Target: nuclear transport factor 2 family protein, from the Terrabacteria group.

Target sequence: MSMKWLTKFTIPALALVALSTSGAQASNGDDESALAGVRHATAAYHDLDKAIAAHYGRLLPCFDLPGVGGMGQHYVDTSRLDATIEANRPEALVYEVEGDRLKLVAVEYIVPWTAWAPTAPPQLFGRSFFRNTTLHLWALHAWIWRPNPSGMFANYNPAVKLCPGR

Starting minibinder sequence: SFFEAFQEAAAEYPDSLKFLKILVKRAPRNSKKMVEDGELTEEEAKEELKAMQAAYKKALETYKRLNQ

In silico complex, binder last:
């Protein structure tokens, strides 16, 4: 008799996976209207050449967190790395890396610590920006191009492929 | 590691090299604040500063070599 057979009785946990729909309950109507505007403003950037023409350039490595989810390769308009926050003009576009292909999955808003005088975090869409202590910046992802089981504004998305070489 | 991947991106892209330079320049003040606020130990801050500085130094050396 092996202990391996006792672990099969944990299958009922599949019903608990449905409880990870917290992302589906995230937005009110004002947030959804604002996010629809961002989708409209950024729809052209599924074509990477158009993003580059709009001054988004490849910056930083591809990010992921194995066991949690992917994030992707950032294309950033470095001229916008300041205190200004405009919903329809994200500082970054985030692409899933799949072989040689880049697929737009999110936008990201970025405020460097040195540009942000208030002690309270920046806010957008009713959310506080994440304090990135590695890169010394405030950041907010919005997963408007790939549904995120972890939530619209989470830093990582389990539905996004991990970076190459993982 | 994270800083190794950052180093590779920074060696290839001038904007990434510039970003890493600014991060390294500002990091001592920012890390001191994080230690005072209890977010890092002094040892963790020293190791992060060392890793950032090494990444910038190597990225700069590689960038110079590739652009001669």
């Amino acid at each position: 008799m092996s202990m391996k057979w006792l672990t099969k009785f944990t299958i009922p946990a599949l019903a608990l996976v449905a409880l990870s729909t917290s992302g589906a309950q995230a937005s009110n109507g004002d947030d959804e209207s604002a996010l629809a505007g961002v989708r409209h403003a950024t729809a052209a950037y599924h074509d990477l050449d158009k993003a580059i023409a709009a001054h988004y350039g490849r910056l930083l490595p591809c990010f992921d967190l194995p066991g949690v989810g992917g994030m992707g390769q950032h294309y950033v308009d470095t001229s916008r790395l300041d205190a200004t926050i405009e919903a329809n003009r994200p500082e970054a576009l985030v692409y899933e890396v799949e072989g040689d292909r880049l697929k737009l999955v999110a936008v990201e808003y970025i405020v460097p610590w040195t540009a942000w005088a208030p002690t309270a975090p920046p806010q957008l869409f009713g959310r506080s920006f994440f304090r990135n202590t590695t890169l010394h910046l405030w950041a907010l992802h919005a997963w408007i191009w790939r549904p995120n089981p972890s939530g619209m504004f989470a830093n990582y998305n389990p539905a996004v492929k991990l970076c190459p070489g993982r | 590691s994270f800083f190794e991947a950052f180093q590779e991106a920074a060696a290839e892209y001038p904007d990434s090299l510039k970003f890493l330079k600014i991060l390294v320049k500002r990091a001592p003040r920012n890390s001191k604040k994080m230690v005072e606020d209890g977010e890092l130990t002094e040892e963790e801050a020293k190791e992060e500063l060392k890793a950032m500085q090494a990444a910038y130094k190597k990225a700069l050396e590689t960038y110079k070599r590739l652009n001669q």

All structures and outcomes here were predicted by computer, not measured.

The first design carried Ala5→Ile in the binder's first helix, where alanine rested against target Pro61. It ranked worse than the start, and its placement on the target was uncertain. Isoleucine branches close to the backbone, which may suit this helical site poorly.

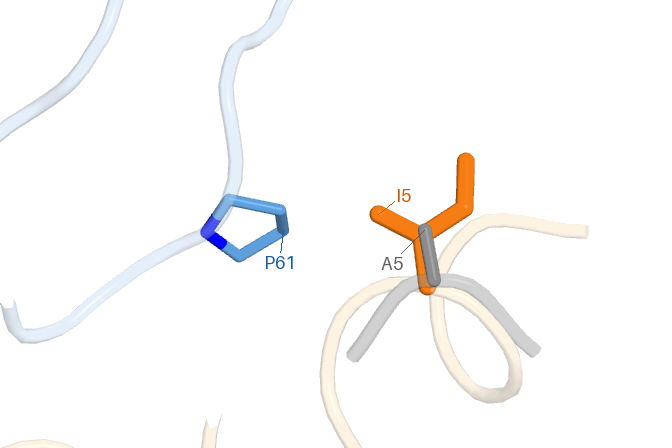
Ala5→Ile beside target Pro61, with the old side chain in gray, the new one in orange and the target in blue. Dashes in these pictures mark polar contacts in a single prediction; a bond that most other predictions lack is treated as absent in the text.

Glu47→Lys reversed a charge in the binder's third helix, at a residue with no steady target contact. Computed binding went down, and no reliable bound arrangement emerged. The contacts did not explain the loss.

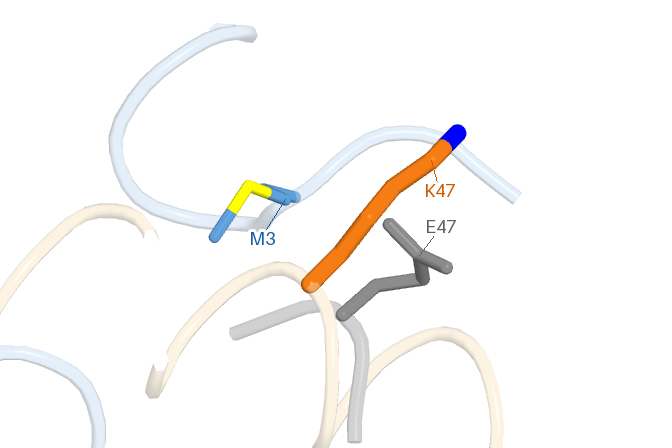
Glu47→Lys, shown with target Met3.

Glu39→Gln altered a binder loop residue that formed a salt bridge with target Arg131. The result was a predicted loss, leaving the start as the current lead. The variant could not be placed with confidence. Glutamine has nearly the shape of glutamate but no charge, so the attraction to arginine probably mattered.

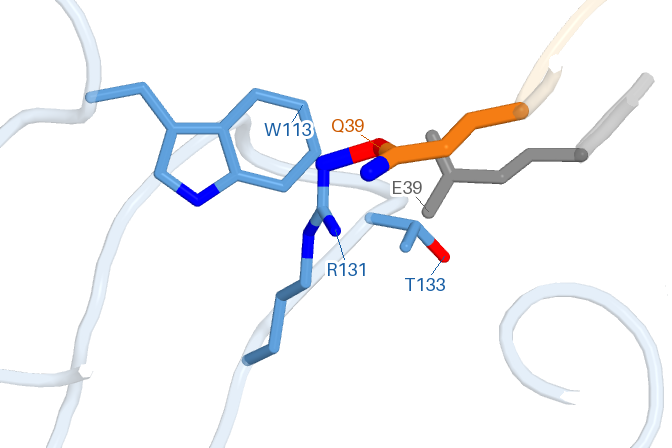
Glu39→Gln among target Trp113, Arg131 and Thr133.

In the binder's second helix, Arg26→Asn replaced a long side chain that lay against target Thr114 and hydrogen-bonded to it. This design ranked better and became the current lead. Asparagine still touched Thr114, without the hydrogen bond. A short, neutral residue may have made that contact at less cost than a flexible, charged one.

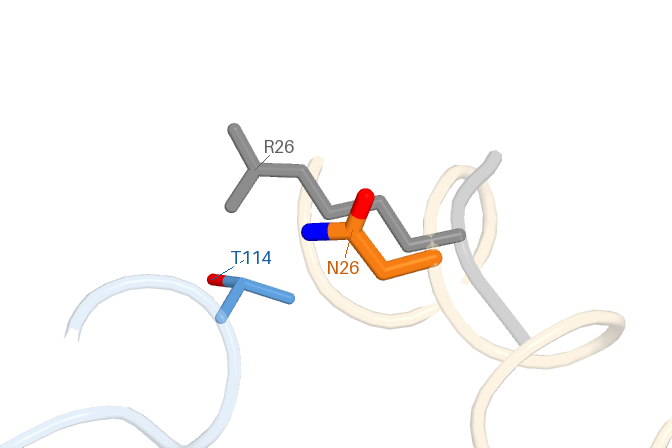
Arg26→Asn next to target Thr114.

Ser16→Trp, also in the second helix, replaced a serine that hydrogen-bonded to the backbone of target Leu60. The modelled interface deteriorated sharply relative to the current lead, and the binder had no dependable position. A site so near the target's main chain probably lacked room for tryptophan's rings.

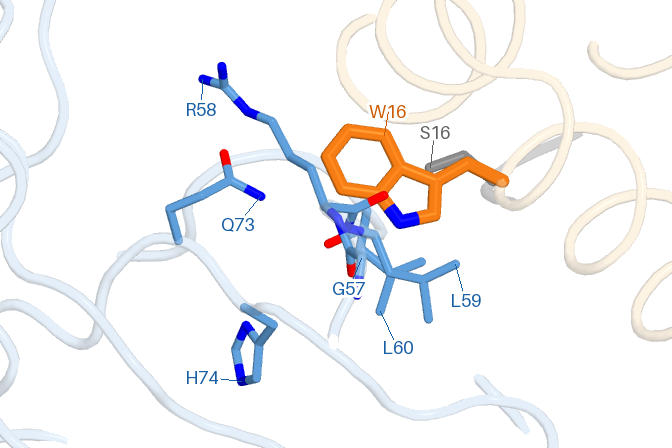
Ser16→Trp laid onto the earlier design's pose, near target Gly57, Arg58, Leu59, Leu60, Gln73 and His74.

Glu44→Gln removed a charge from a third-helix residue that made no consistent contact with the target. Predicted binding was essentially unchanged, and the replacement was not kept. Glutamine found no lasting partner either, suggesting that this charge mattered little.

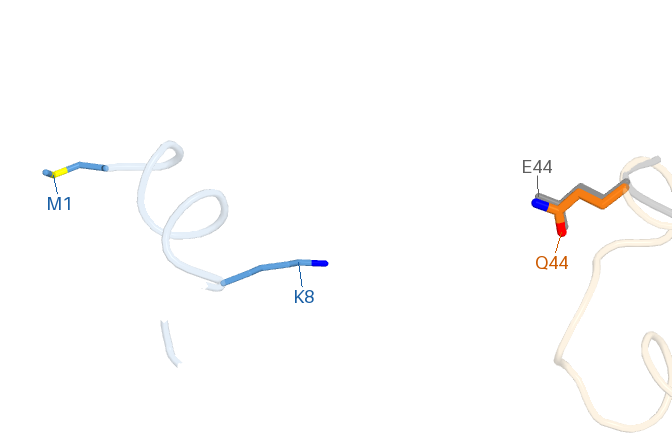
Glu44→Gln, shown with target Met1 and Lys8.

Glu39→Gln was then tried on the current lead carrying Asn26, where the binder's glutamate still paired with target Arg131. It ranked far worse, with no trustworthy placement on the target. Loss of the salt bridge was again the likely cause.

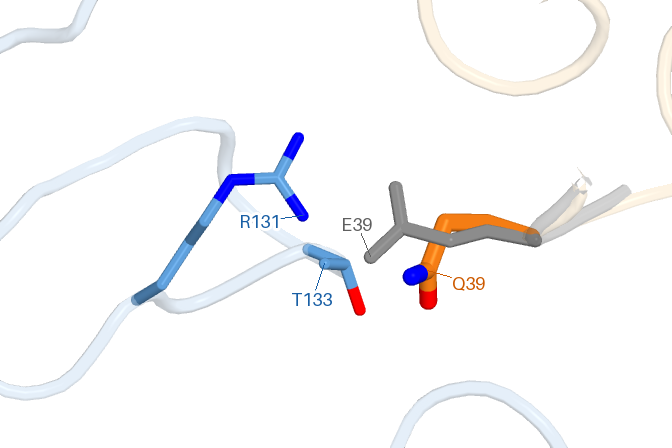
Glu39→Gln laid onto the earlier design's pose, beside target Arg131 and Thr133.

Glu48→Met changed a third-helix residue that only grazed target Thr133, Thr134 and His136. Predicted binding was reduced, so the glutamate stayed. Methionine leaned on target Trp5, while binder Ser16 moved its hydrogen bond from the backbone of target Leu60 to that of Leu59, which it also touched. The new hydrophobic contact may have shifted the binder into a less favorable position.

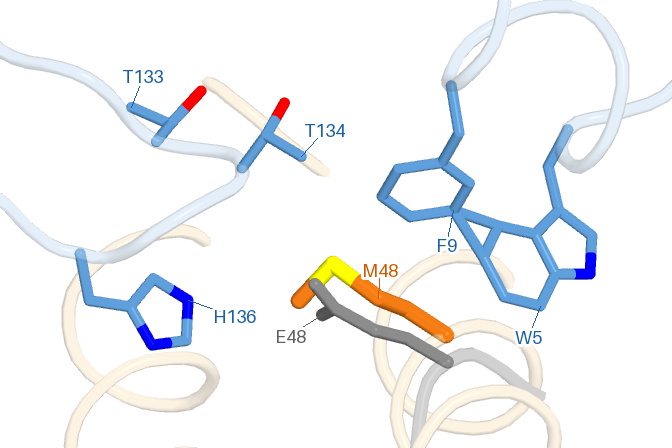
Glu48→Met with target Trp5, Phe9, Thr133, Thr134 and His136.

Glu39→Arg put a positive charge in place of the binder's salt-bridge partner for target Arg131. Computed binding went down steeply, and the bound arrangement was uncertain. An attractive pair had presumably become a repulsive one, consistent with a need for negative charge here.

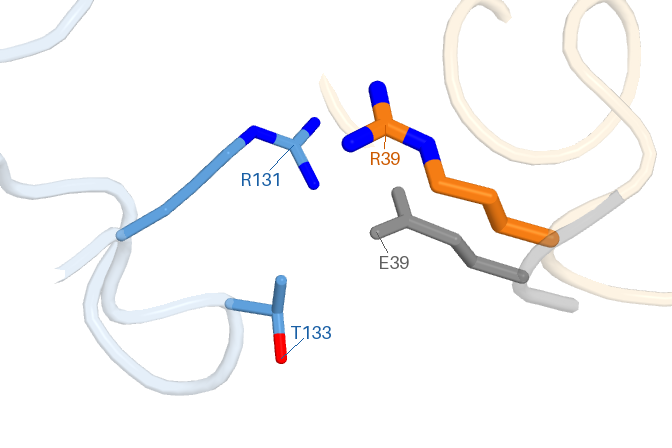
Glu39→Arg laid onto the earlier design's pose, with target Arg131 and Thr133.

Ala5→Leu enlarged the first-helix residue that sat against target Pro61. The modelled interface improved, and this design became the current lead. Leucine kept the Pro61 contact, and binder Ser16 gained a hydrogen bond to the backbone of target Arg58. Leucine branches farther from the backbone than isoleucine and is more comfortable in a helix, which may explain why two side chains of equal size fared differently, although they were tried on different leads.

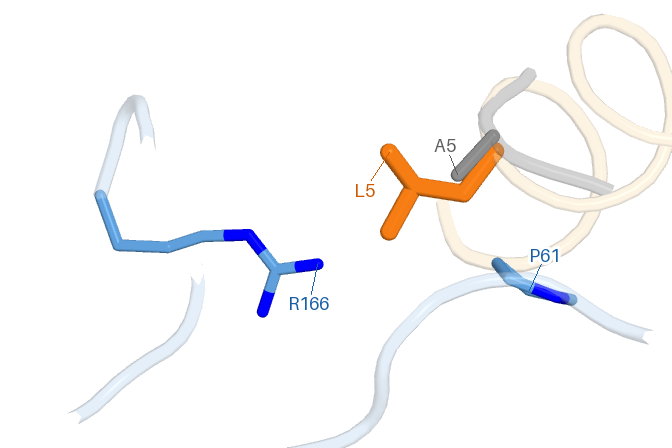
Ala5→Leu with target Pro61 and Arg166.

Asn30→Leu replaced a second-helix residue that nestled against target Trp113 and His136 and hydrogen-bonded to the histidine. A large predicted loss followed, and the binder could not be positioned reliably. Leucine is roughly the size of asparagine, but its side chain cannot form hydrogen bonds, so the polar link to His136 was probably important.

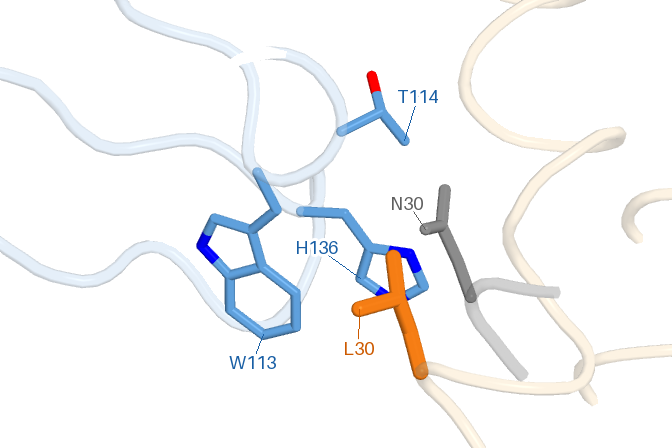
Asn30→Leu among target Trp113, Thr114 and His136.

Ala9→Asp introduced an acid into the first helix, where alanine lightly brushed target Leu60 and Pro61. The design ranked far better and took over as the current lead. Aspartate formed a salt bridge with target Arg58 and packed against Leu60 and Pro61, while binder Leu5 reached target Arg166. Binder Tyr13 and Ser16 lost their hydrogen bonds to Arg58, and binder Phe19 lost contact with target Leu81. The new charge pair and closer packing apparently outweighed those losses.

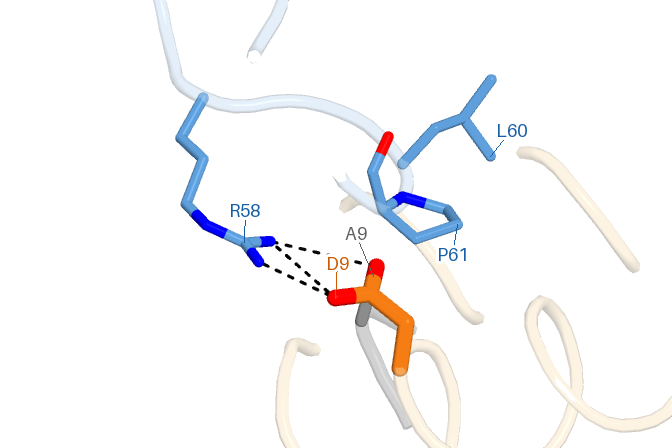
Ala9→Asp beside target Arg58, Leu60 and Pro61.

Ser16→Asp placed another acid nearby, replacing the serine bonded to the backbone of target Leu60. Computed binding stayed about level, and serine was retained. Aspartate preserved that hydrogen bond, lay against target Leu59 and Leu60, and formed its own salt bridge with Arg58. Binder Met34 also reached target His136, but binder Asp9 lost its contact with Leu60. With Asp9 already available to Arg58, a second acid may have had little to add.

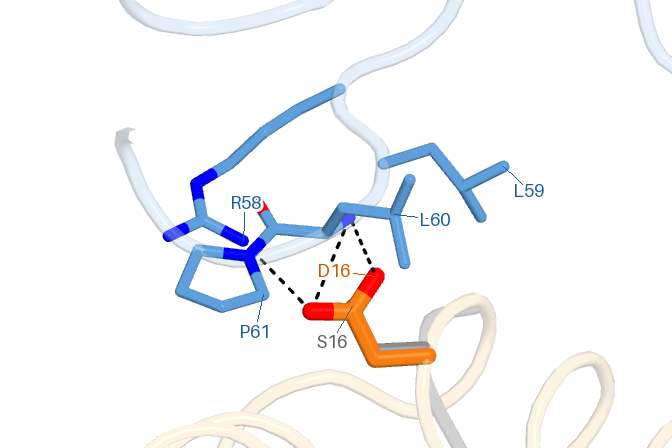
Ser16→Asp with target Arg58, Leu59, Leu60 and Pro61, the old binder laid onto the new pose.

Phe2→Tyr added a hydroxyl to a first-helix ring that contacted target Phe63 and Thr134. It ranked about the same as the current lead and was not carried forward. Tyrosine held on to Phe63 but not Thr134; elsewhere, binder Phe3 met target Trp5 and binder Leu5 left target Arg166. Either aromatic ring seemed adequate beside Phe63.

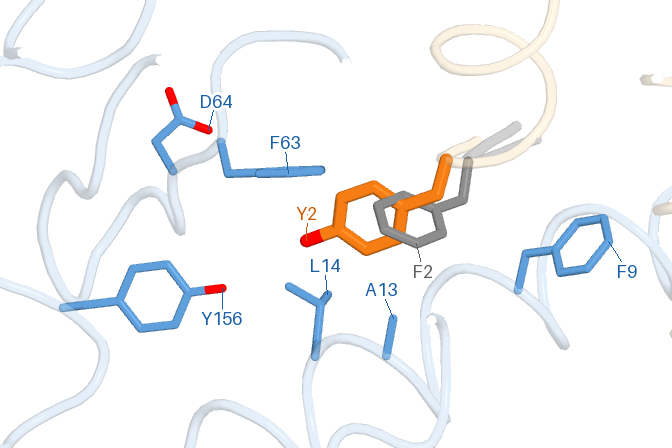
Phe2→Tyr with target residues including Phe9, Phe63, Asp64 and Tyr156, the old binder laid onto the new pose.

Tyr13→Gln exchanged a binder loop residue whose side chain lay against target Arg58. The modelled interface deteriorated, so tyrosine stayed. Glutamine scarcely reached Arg58, and binder Phe2 lost its contact with target Phe63. The broad ring probably supported the arginine in a way that a narrow, flexible side chain could not.

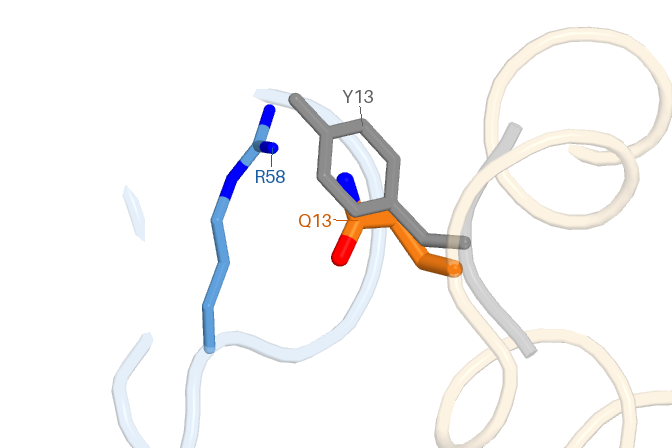
Tyr13→Gln next to target Arg58.

Ser31→Leu put a larger, hydrophobic side chain at a second-helix position with no stable target contact. This brought a predicted gain, and the design became the current lead. Leucine settled against target His136, although binder Leu5 no longer touched target Arg166. The added length likely filled space beside the histidine that serine had left open.

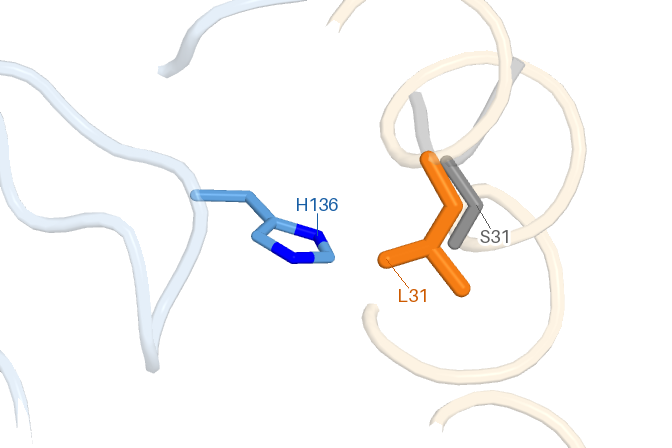
Ser31→Leu beside target His136, the old binder laid onto the new pose.

Asp15→Ala trimmed a second-helix residue that made only glancing contact with target Arg58 and Leu59. Predicted binding was about the same, and the current lead stood. Alanine touched target Gly57, and binder Asp9 gained a hydrogen bond to the backbone of target Leu60. Binder Lys18 and Phe19 reached target Thr78 and Leu81, respectively, while binder Phe19 and Met52 lost their respective contacts with target Leu60 and His136. These changes may have roughly cancelled.

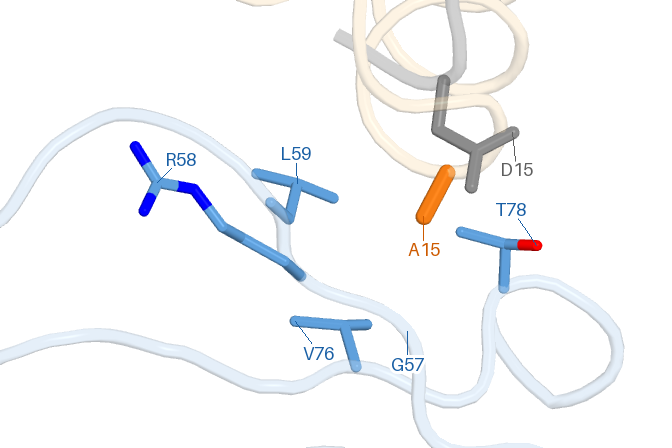
Asp15→Ala among target Gly57, Arg58, Leu59, Val76 and Thr78.

The best design overall was Ala5→Leu + Ala9→Asp + Arg26→Asn + Ser31→Leu. It ranked far better than the start, and its interface was predicted with confidence.

Final sequence: SFFELFQEDAAEYPDSLKFLKILVKNAPRNLKKMVEDGELTEEEAKEELKAMQAAYKKALETYKRLNQ

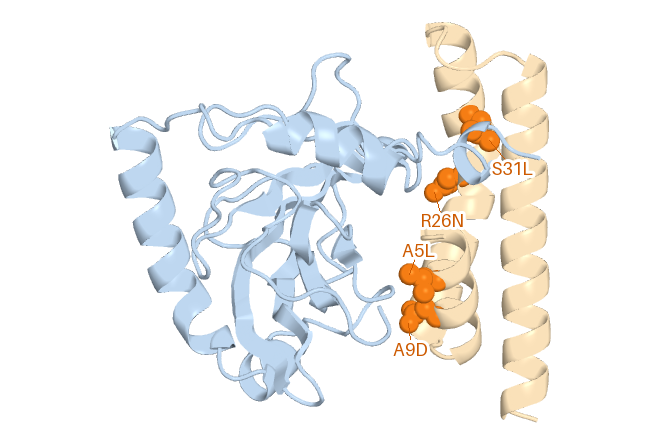
The whole final complex, with the target in pale blue, the binder in pale orange and the side chains that differ from the start as orange spheres.

The predictions favored a binder that met two target arginines with acids: Asp9 for target Arg58 and Glu39 for target Arg131. Along the target stretch from Arg58 to Phe63, they favored leucine at binder position 5, aromatic rings at positions 2 and 13, and a small hydrogen-bonding side chain at position 16. Around target His136, they favored polar Asn30 alongside hydrophobic Leu31 on the binder, with short, neutral Asn26 against target Thr114. Binder Phe6, Phe19, Leu23, Met34 and Met52 supplied further packing but were never varied.

By the same predictions, the binder changes to avoid were neutralizing or reversing the charge at position 39, tryptophan at 16, leucine at 30, isoleucine at 5, glutamine at 13, lysine at 47 and methionine at 48. Extra contacts alone did not ensure a predicted gain, particularly when existing ones were displaced.